# Mutating a helical minibinder against a Planctomyces protein

Target, from a carboxypeptidase regulatory-like domain-containing protein of Planctomyces sp. SH-PL14: MGRWVLCAVLLLAGCGAKPKVTEGLKAVTGKITYKDQPVTSGVVTFYTDRREGMGATGNINPDGTYSLQTNANSPGAKPGAYKIRIESWSVPPKVTDDAVVPGKSAIPEKYGNVEQSGLTATVKEDASQTIDFKLVD

Starting binder, 87 residues in three helices: SPELAEILKLIRRILRVIKRELREMEEEEGEGEEEEEKISLMNQLFIMLEDALRKYRDLAEEISPDLIELYRELFEKYEELREMFRQ

Modelled complex:
């Protein structure tokens, strides 16, 4: 039982090793509209309860569709209840040096704050899923 | 990598701006339209920060576990600032 074997065991057991990420992820796609028009760019974010990190995200395609991923190489999301944030910019904000240039949202700004968006979704354990969002003023 | 370095610079800059704006909000009591503009700006800053942190994490995971330690430190700072902002 050399030091090598103990170091390898400790690394596998202790260091942020993630449980099987691909196991248990479910495919989630959908479409986002505002005033019956596709939201043509931006990001949708599915948050679990606080302190579990960023959850799952999807880039919004020009036709308003999105597909979730939990990280760059893990399509899908874990089953569970989520709060939703959606941002889409007609003019993106910027930070330059110590100045901020405000952007302009293409959708109501409330959707960009997970605490104010009012949007929720449930990812079910037993299916690939389509979850659409119809945004309103 | 040069991409990682640029994202890190952006994250640190956004963190500085958020901290400054939070101090100003705590020292100033605006009403109505002025307060809404500050809240809107803060929400935009947090969106930019969260996006930059996600991109940093994804790149760091591909490179090494040592870079993930810095991500955790930055994420803790993000959580602290978000809690102070609580809308």
């Amino acid at each position: 039982m050399g030091r090598w074997v103990l170091c390898a065991v400790l690394l596998l057991a202790g260091c942020g090793a993630k449980p099987k990420v691909t196991e248990g992820l479910k495919a989630v796609t959908g479409k986002i509209t505002y005033k019956d028009q596709p939201v043509t760019s931006g990001v949708v974010t599915f948050y679990t309860d606080r302190r579990e990190g960023m959850g799952a995200t999807g880039n919004i395609n020009p036709d308003g569709t999105y597909s979730l991923q939990t990280n760059a190489n893990s399509p899908g999301a874990k089953p569970g209840a989520y709060k939703i944030r959606i941002e889409s910019w007609s003019v993106p904000p910027k930070v330059t040096d110590d100045a901020v240039v405000p952007g302009k949202s293409a959708i109501p700004e409330k959707y960009g704050n997970v605490e104010q968006s009012g949007l929720t979704a449930t990812v079910k354990e037993d299916a690939s899923q389509t979850i659409d969002f119809k945004l309103v003023d | 990598s040069p991409e990682l370095a640029e994202i890190l610079k952006l994250i640190r800059r956004i963190l500085r701006v958020i901290k400054r704006e939070l101090r100003e909000m705590e020292e100033e009591e605006g009403e109505g339209e002025e307060e809404e503009e500050k809240i809107s700006l803060m929400n935009q800053l947090f969106i930019m920060l969260e996006d930059a942190l996600r991109k940093y994490r994804d790149l760091a995971e591909e490179i090494s576990p040592d870079l993930i330690e810095l991500y955790r430190e930055l994420f803790e700072k993000y959580e602290e600032l978000r809690e102070m902002f609580r809308q």

The site consisted of a patch of target strands, including Y47, R85 and E87, and the loops around it. In the starting design, binder helix 2 lay across this patch and reached the target's W89 and N113. Helix 1 met the target loop from V95 to D98, and helix 3 touched the target's G53 and M54.

All structures and binding effects described here came from computation, not from measurement.

## 1. Candidate D51H

The D51H change was predicted to help binding. D51, in binder helix 2, had made no lasting contact with the target. The histidine rested against the target's V43 and hydrogen-bonded to its E87, while binder R54 gained contact with target M54, including a backbone hydrogen bond.

An aspartate near E87 brings like charges together, so the gain plausibly came from replacing it with a ring that could both donate a hydrogen bond and cover a valine. D51H was carried forward.

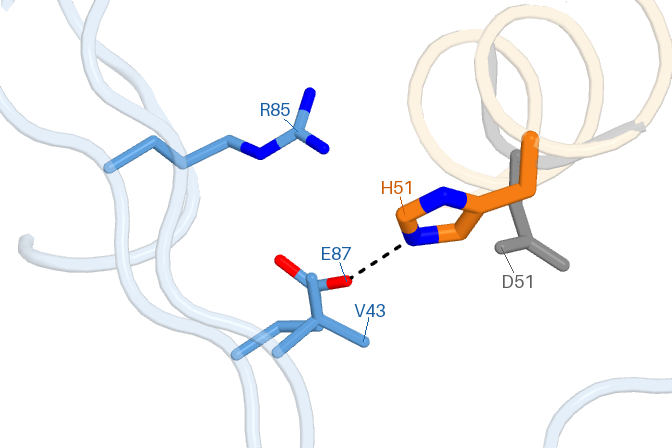
D51H beside the target's V43, R85 and E87, with the old side chain in gray, the new one in orange and target residues in blue. Each close-up shows one of several predicted models, with close polar atoms joined by dashes; the description keeps to bonds found in a majority of the models.

## 2. Candidate Q44E

In the model, the complex bearing Q44E was likely no tighter or looser than that of the best design so far. Like the glutamine, this helix 2 glutamate lay against the target's W89 and P93 and hydrogen-bonded to the backbone of G103, though it fitted less closely against that glycine.

Binder N43 switched its hydrogen bond from target N113 to the G112 backbone, and binder V17 and I47 lost contact with target V100 and G112, respectively. Glutamate's similar shape probably preserved what mattered. Q44 stayed.

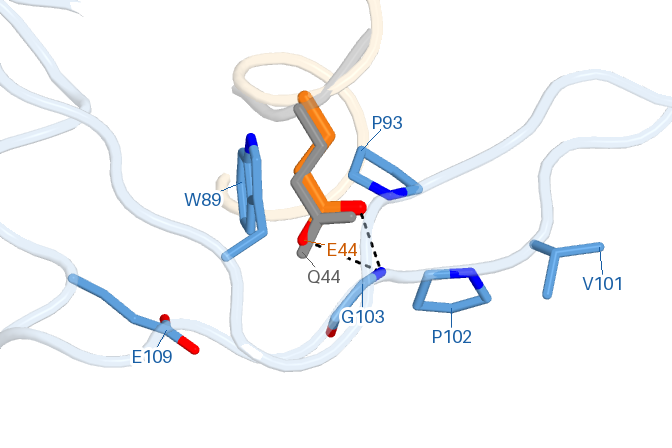
Q44E with the target's W89, P93, V101, P102, G103 and E109.

## 3. Candidate K9R

Engineered into the best design so far, K9R preserved predicted binding. Lysine and arginine at this helix 1 position both formed a salt bridge with the target's D97, suggesting that either positive group would serve. Binder Q44 lost its contact with target P93 at no evident cost. The mutation was not kept.

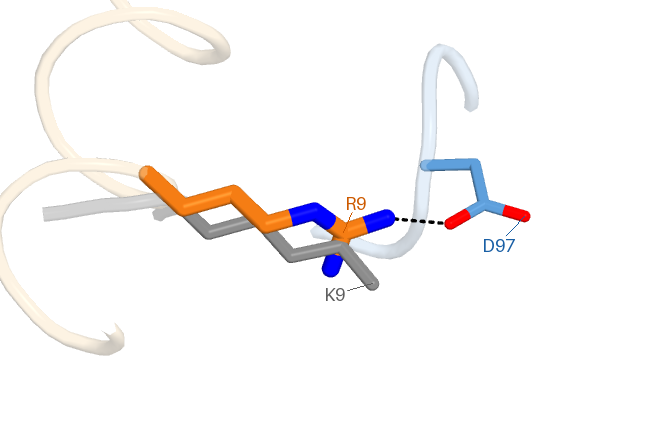
K9R with the target's D97.

## 4. Candidate R13Q

What R13Q did, basically, was leave computed binding as it was. R13, in helix 1, had hydrogen-bonded to the backbone of the target's T96. The shorter, uncharged glutamine only grazed target V95 and D97. The lost bond may have been worth little, as is common where water can take a side chain's place. R13 was retained.

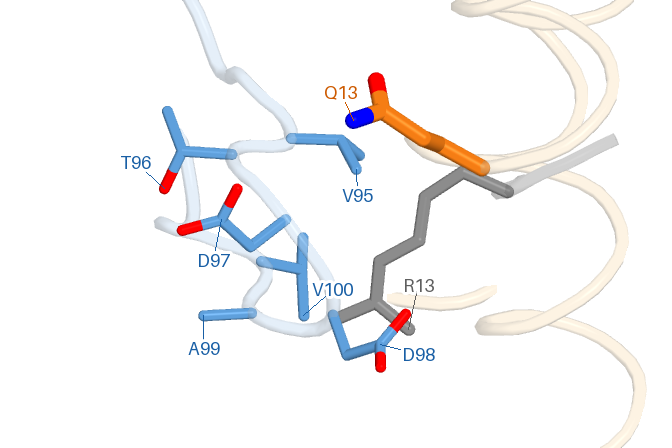
R13Q along the target loop from V95 to V100.

## 5. Candidate N43Y

Following N43Y, the target was expected to be bound worse than by the best design so far. The helix 2 tyrosine touched and hydrogen-bonded to the target's N113, just as the asparagine had, but the binder shifted on the target. Binder I47 lost contact with target E87 and W89, and binder Q44 with target G103.

New contacts, from binder H51 to target E87 and from binder R57 to target M54 and N71, did not make up the difference. Accommodating the bulky ring probably unseated the middle of helix 2. The mutation was dropped.

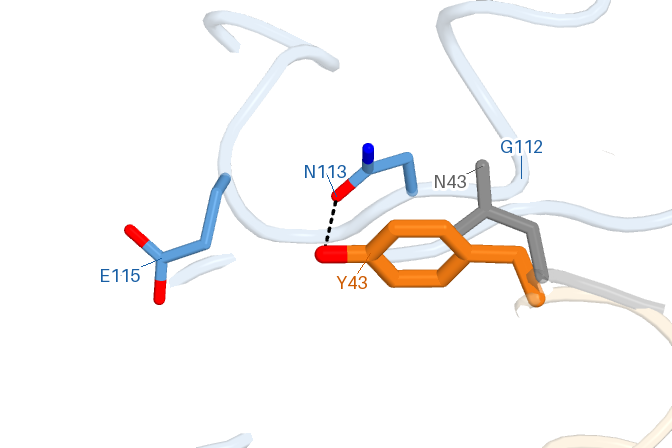
N43Y with the target's G112, N113 and E115.

## 6. Candidate I14V

The I14V change was neutral for predicted binding. Valine, one carbon smaller than isoleucine, kept this helix 1 position against the target's V95, so either branched hydrophobic side chain appeared sufficient. Next door, binder R13 gained contact with target T96 and D97 and a salt bridge to the latter, without a net benefit. I14 remained.

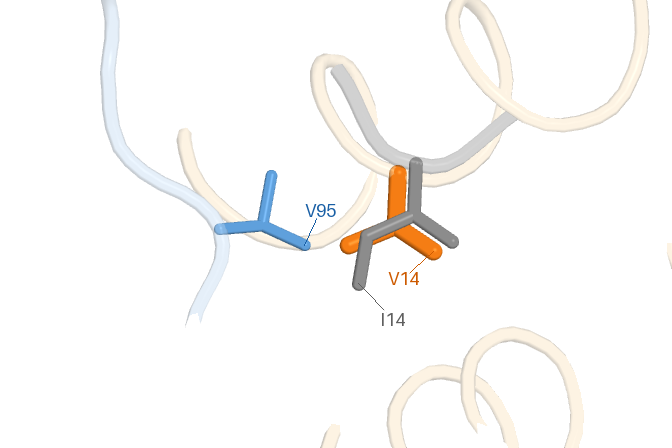
I14V with the target's V95.

## 7. Candidate E50K

The complex bearing E50K was predicted to be far looser than that of the best design so far. E50, in helix 2, had formed a salt bridge with the target's R85 and had both touched and hydrogen-bonded to its Y47. With lysine there, the binder could not be placed reliably on the target, so no new contacts could be described.

The likely cause was charge reversal, which removed the partner of R85 and set another positive group beside it. E50K was discarded.

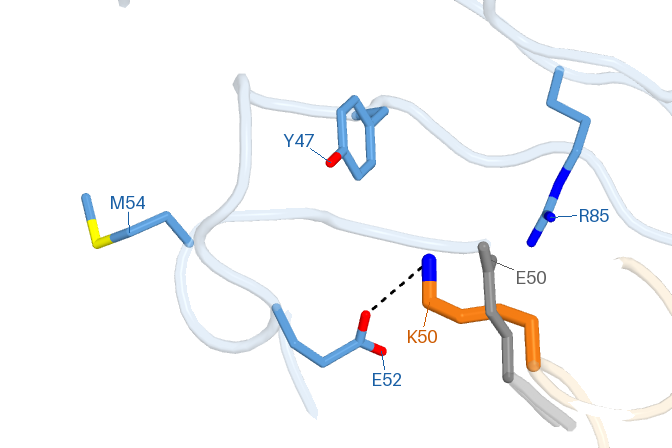
E50K with the target's Y47, E52, M54 and R85.

## 8. Candidate E79D

Introduced into the best design so far, E79D left modelled binding about the same. The helix 3 glutamate had formed a salt bridge with the target's R51, and the shorter aspartate paired with its R50 instead. Adjacent arginines on that loop apparently offered a partner to an acid of either length. The mutation was not adopted.

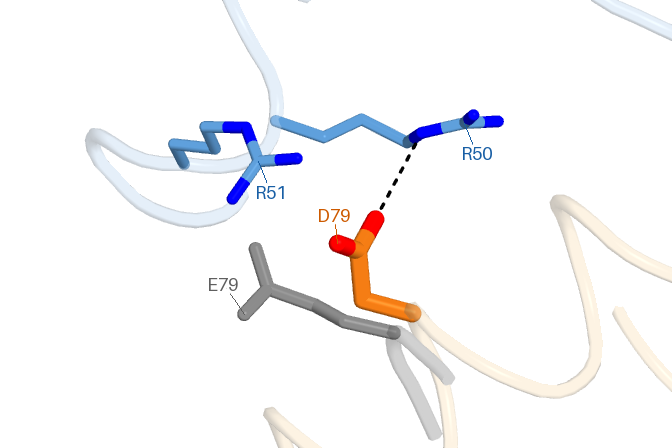
E79D with the target's R50 and R51.

## 9. Candidate V17A

V17A made essentially no difference to predicted binding. The helix 1 valine had leaned against the target's V100, which alanine could hardly reach. Binder R13 again picked up contacts with target T96 and D97, including the salt bridge. Either the valine contributed little or these contacts offset its loss. V17 was left in place.

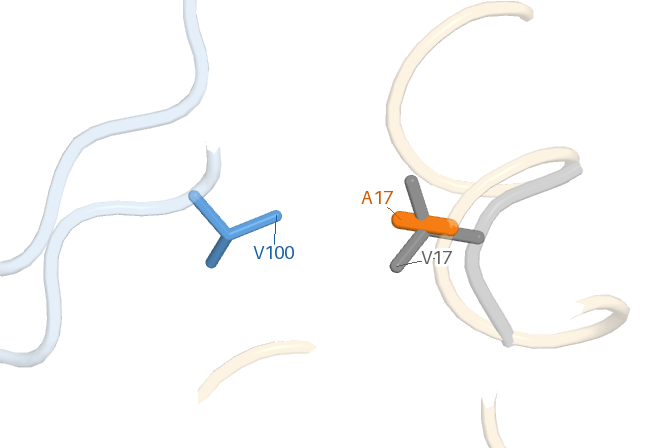
V17A with the target's V100.

## 10. Candidate R13F

With R13F, the target was expected to be bound about as well as by the best design so far. Phenylalanine gave up the hydrogen bond to the target's T96 backbone and lay against its V95, D98, A99 and V100. Binder H51 gained contact with target E87, but binder I14 lost target V95, and binder L41 lost target V100 and P102.

The ring seemed to take over hydrophobic surface that other residues had already covered. With glutamine also tolerated, position 13 appeared undemanding. The arginine stayed.

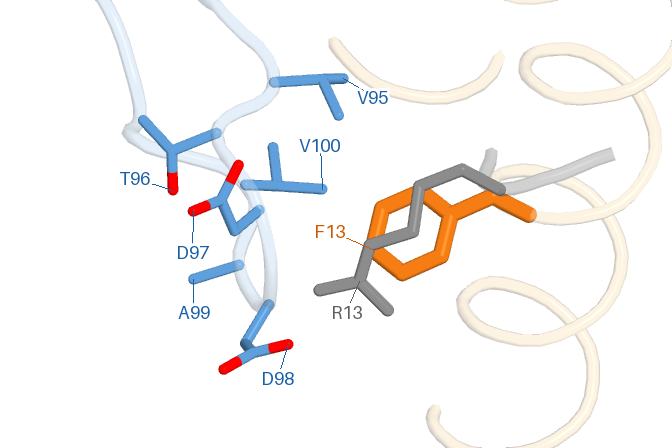
R13F along the target loop from V95 to V100.

## 11. Candidate F75Y

The F75Y change was computed to be neutral for binding. F75, in helix 3, had rested on the target's M54. Tyrosine, with its added hydroxyl, lost that contact and only brushed target R50. This suggested that the contact between the ring and the methionine was dispensable. The mutation was not carried forward.

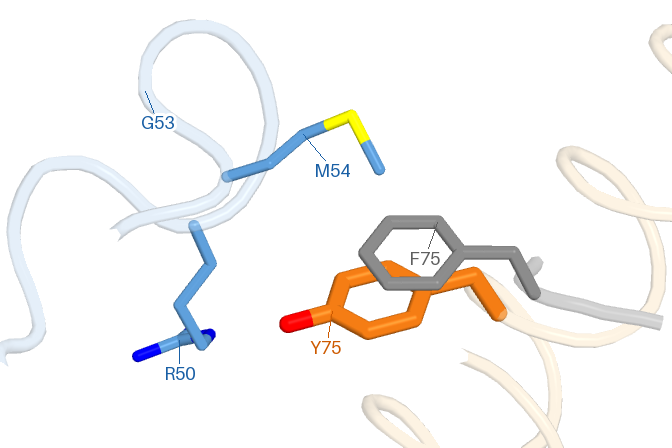
F75Y with the target's R50, G53 and M54.

## 12. Candidate F85H

The complex bearing F85H was predicted to be tighter than that of the best design so far. Neither residue, near the end of helix 3, made a stable contact with the target, yet the binder's pose changed. Binder R13 gained contact with target T96 and D97 and a salt bridge to D97. Contacts were lost between binder V17 and target V100, binder L41 and target P102, and binder Q44 and target G103.

These changes did not explain the gain, since the same R13 contacts had appeared in neutral candidates. The smaller, more polar ring may have altered how helix 3 sat within the binder. F85H was kept alongside D51H.

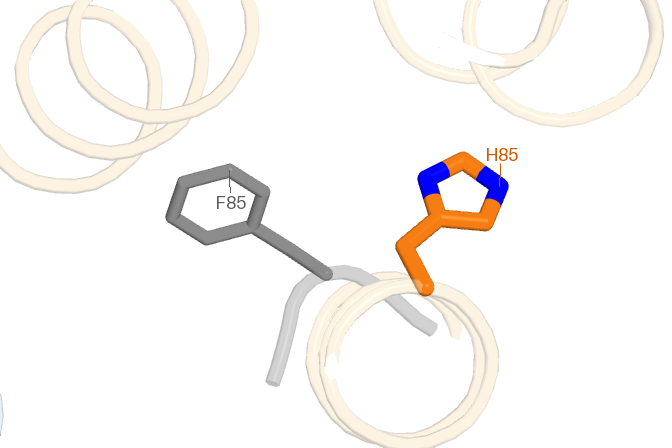
F85H, with the old binder laid onto the new pose and no target residue close enough to draw.

## 13. Candidate E61M

Built into the best design so far, E61M preserved predicted binding. This position, in the binder loop after helix 2, had no persistent target contact as glutamate or methionine, so the new hydrophobic side chain apparently had nothing to cover. Elsewhere, binder R16 lost its hydrogen bond to the target's D97 backbone with no clear penalty. E61 was retained.

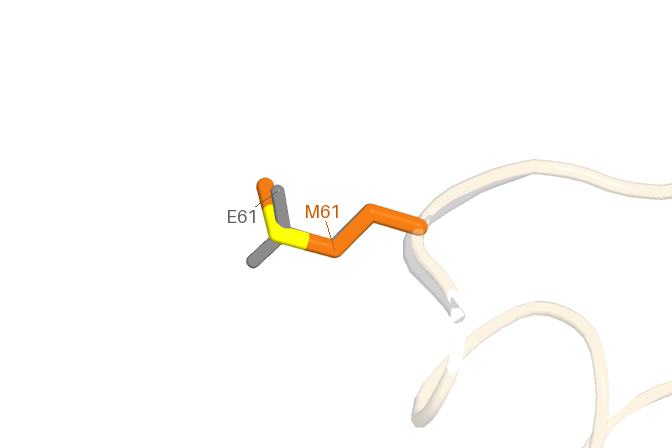
E61M, with no target residue close enough to draw.

## 14. Candidate E50D

What E50D did was boost predicted binding. The aspartate kept the salt bridge from helix 2 to the target's R85 and also fitted closely against that arginine. Binder I63, in the loop after helix 2, gained contact with target M54.

Together with E50K, this suggested that the position needed a negative charge, and that the shorter acid delivered it with a snugger fit. E50D joined D51H/F85H in the best design so far.

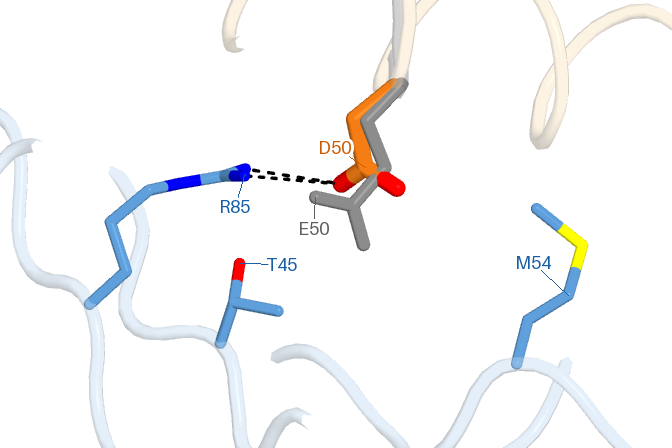
E50D with the target's T45, M54 and R85.

## 15. Candidate I7V

Following I7V, modelled binding to the target matched that of the best design so far. Neither side chain, early in helix 1, held a contact with the target. Removing one carbon away from the interface probably disturbed too little to matter. I7 stayed.

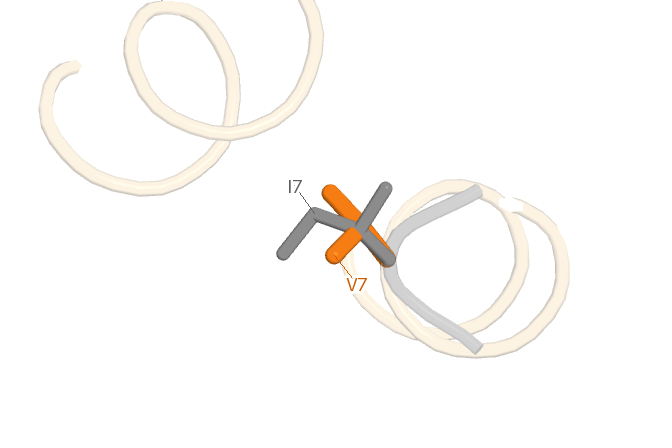
I7V, with no target residue near enough to be shown.

## 16. Candidate L41I

The L41I change was neutral for expected binding. The helix 2 leucine had touched the target's V100, and isoleucine reached both V100 and P102. The two side chains are equal in size and similarly hydrophobic, and the added contact was apparently too minor to help. The mutation was not kept.

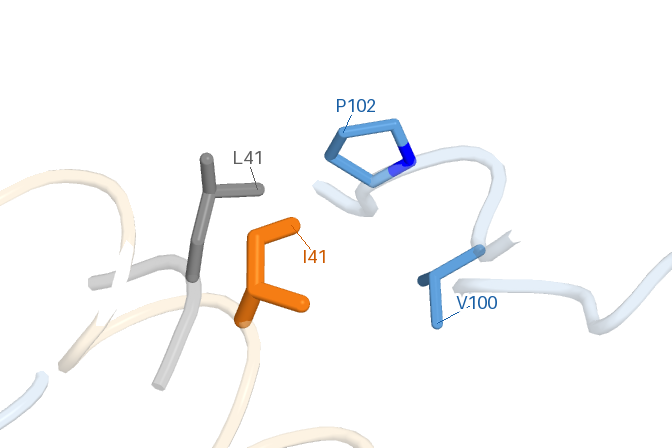
L41I with the target's V100 and P102.

## The final design

The best design overall carried E50D/D51H/F85H: SPELAEILKLIRRILRVIKRELREMEEEEGEGEEEEEKISLMNQLFIMLDHALRKYRDLAEEISPDLIELYRELFEKYEELREMHRQ

It was predicted to bind far better than the starting design, with a confidently modelled interface. Helix 3 had also changed partners. Binder F75, which began against target G53 and M54, now lay against target N113, V114 and E115, and binder E79 hydrogen-bonded to N113. The earlier mutations at 75 and 79 had therefore been tested in different surroundings.

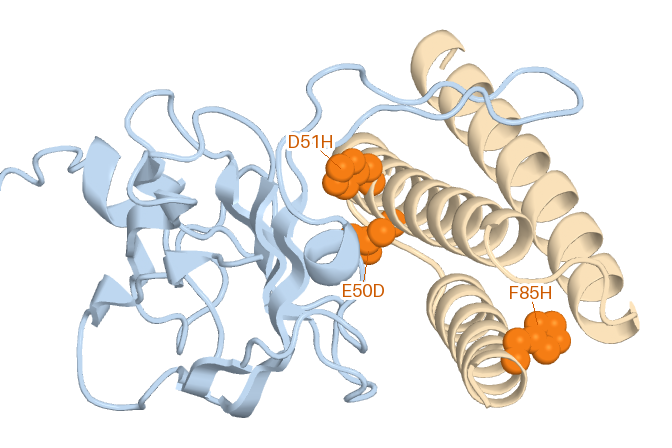
The final complex, with the target in pale blue, the binder in pale orange and side chains that differ from the start as orange spheres.

## What this target wants from a binder

The predictions favored a helix 2 matched to the target's oppositely charged R85 and E87. Binder position 50 needed an acid facing R85, with aspartate preferred to glutamate. At position 51, histidine did better than aspartate, bonding to E87 and covering V43.

Around this pair, binder I47 lay against target R85, E87 and W89, binder M48 against target P93 to V95, and binder R54 against target M54. These positions were never mutated, so their preferences remained untested. Position 43, beside target N113, favored the small polar asparagine over tyrosine, while position 44 accepted glutamine or glutamate.

Contacts with the target loop from V95 to P102 were more forgiving. Branched hydrophobic residues served at binder positions 14 and 41, either basic residue at 9, and varied side chains at 13 and 17, with no mutation there improving predicted binding. Away from the interface, histidine was favored over phenylalanine at binder position 85, for reasons that remained unclear.

The predictions argued most strongly against a positive charge at binder position 50, and also against a bulky ring at 43 or an acid at 51.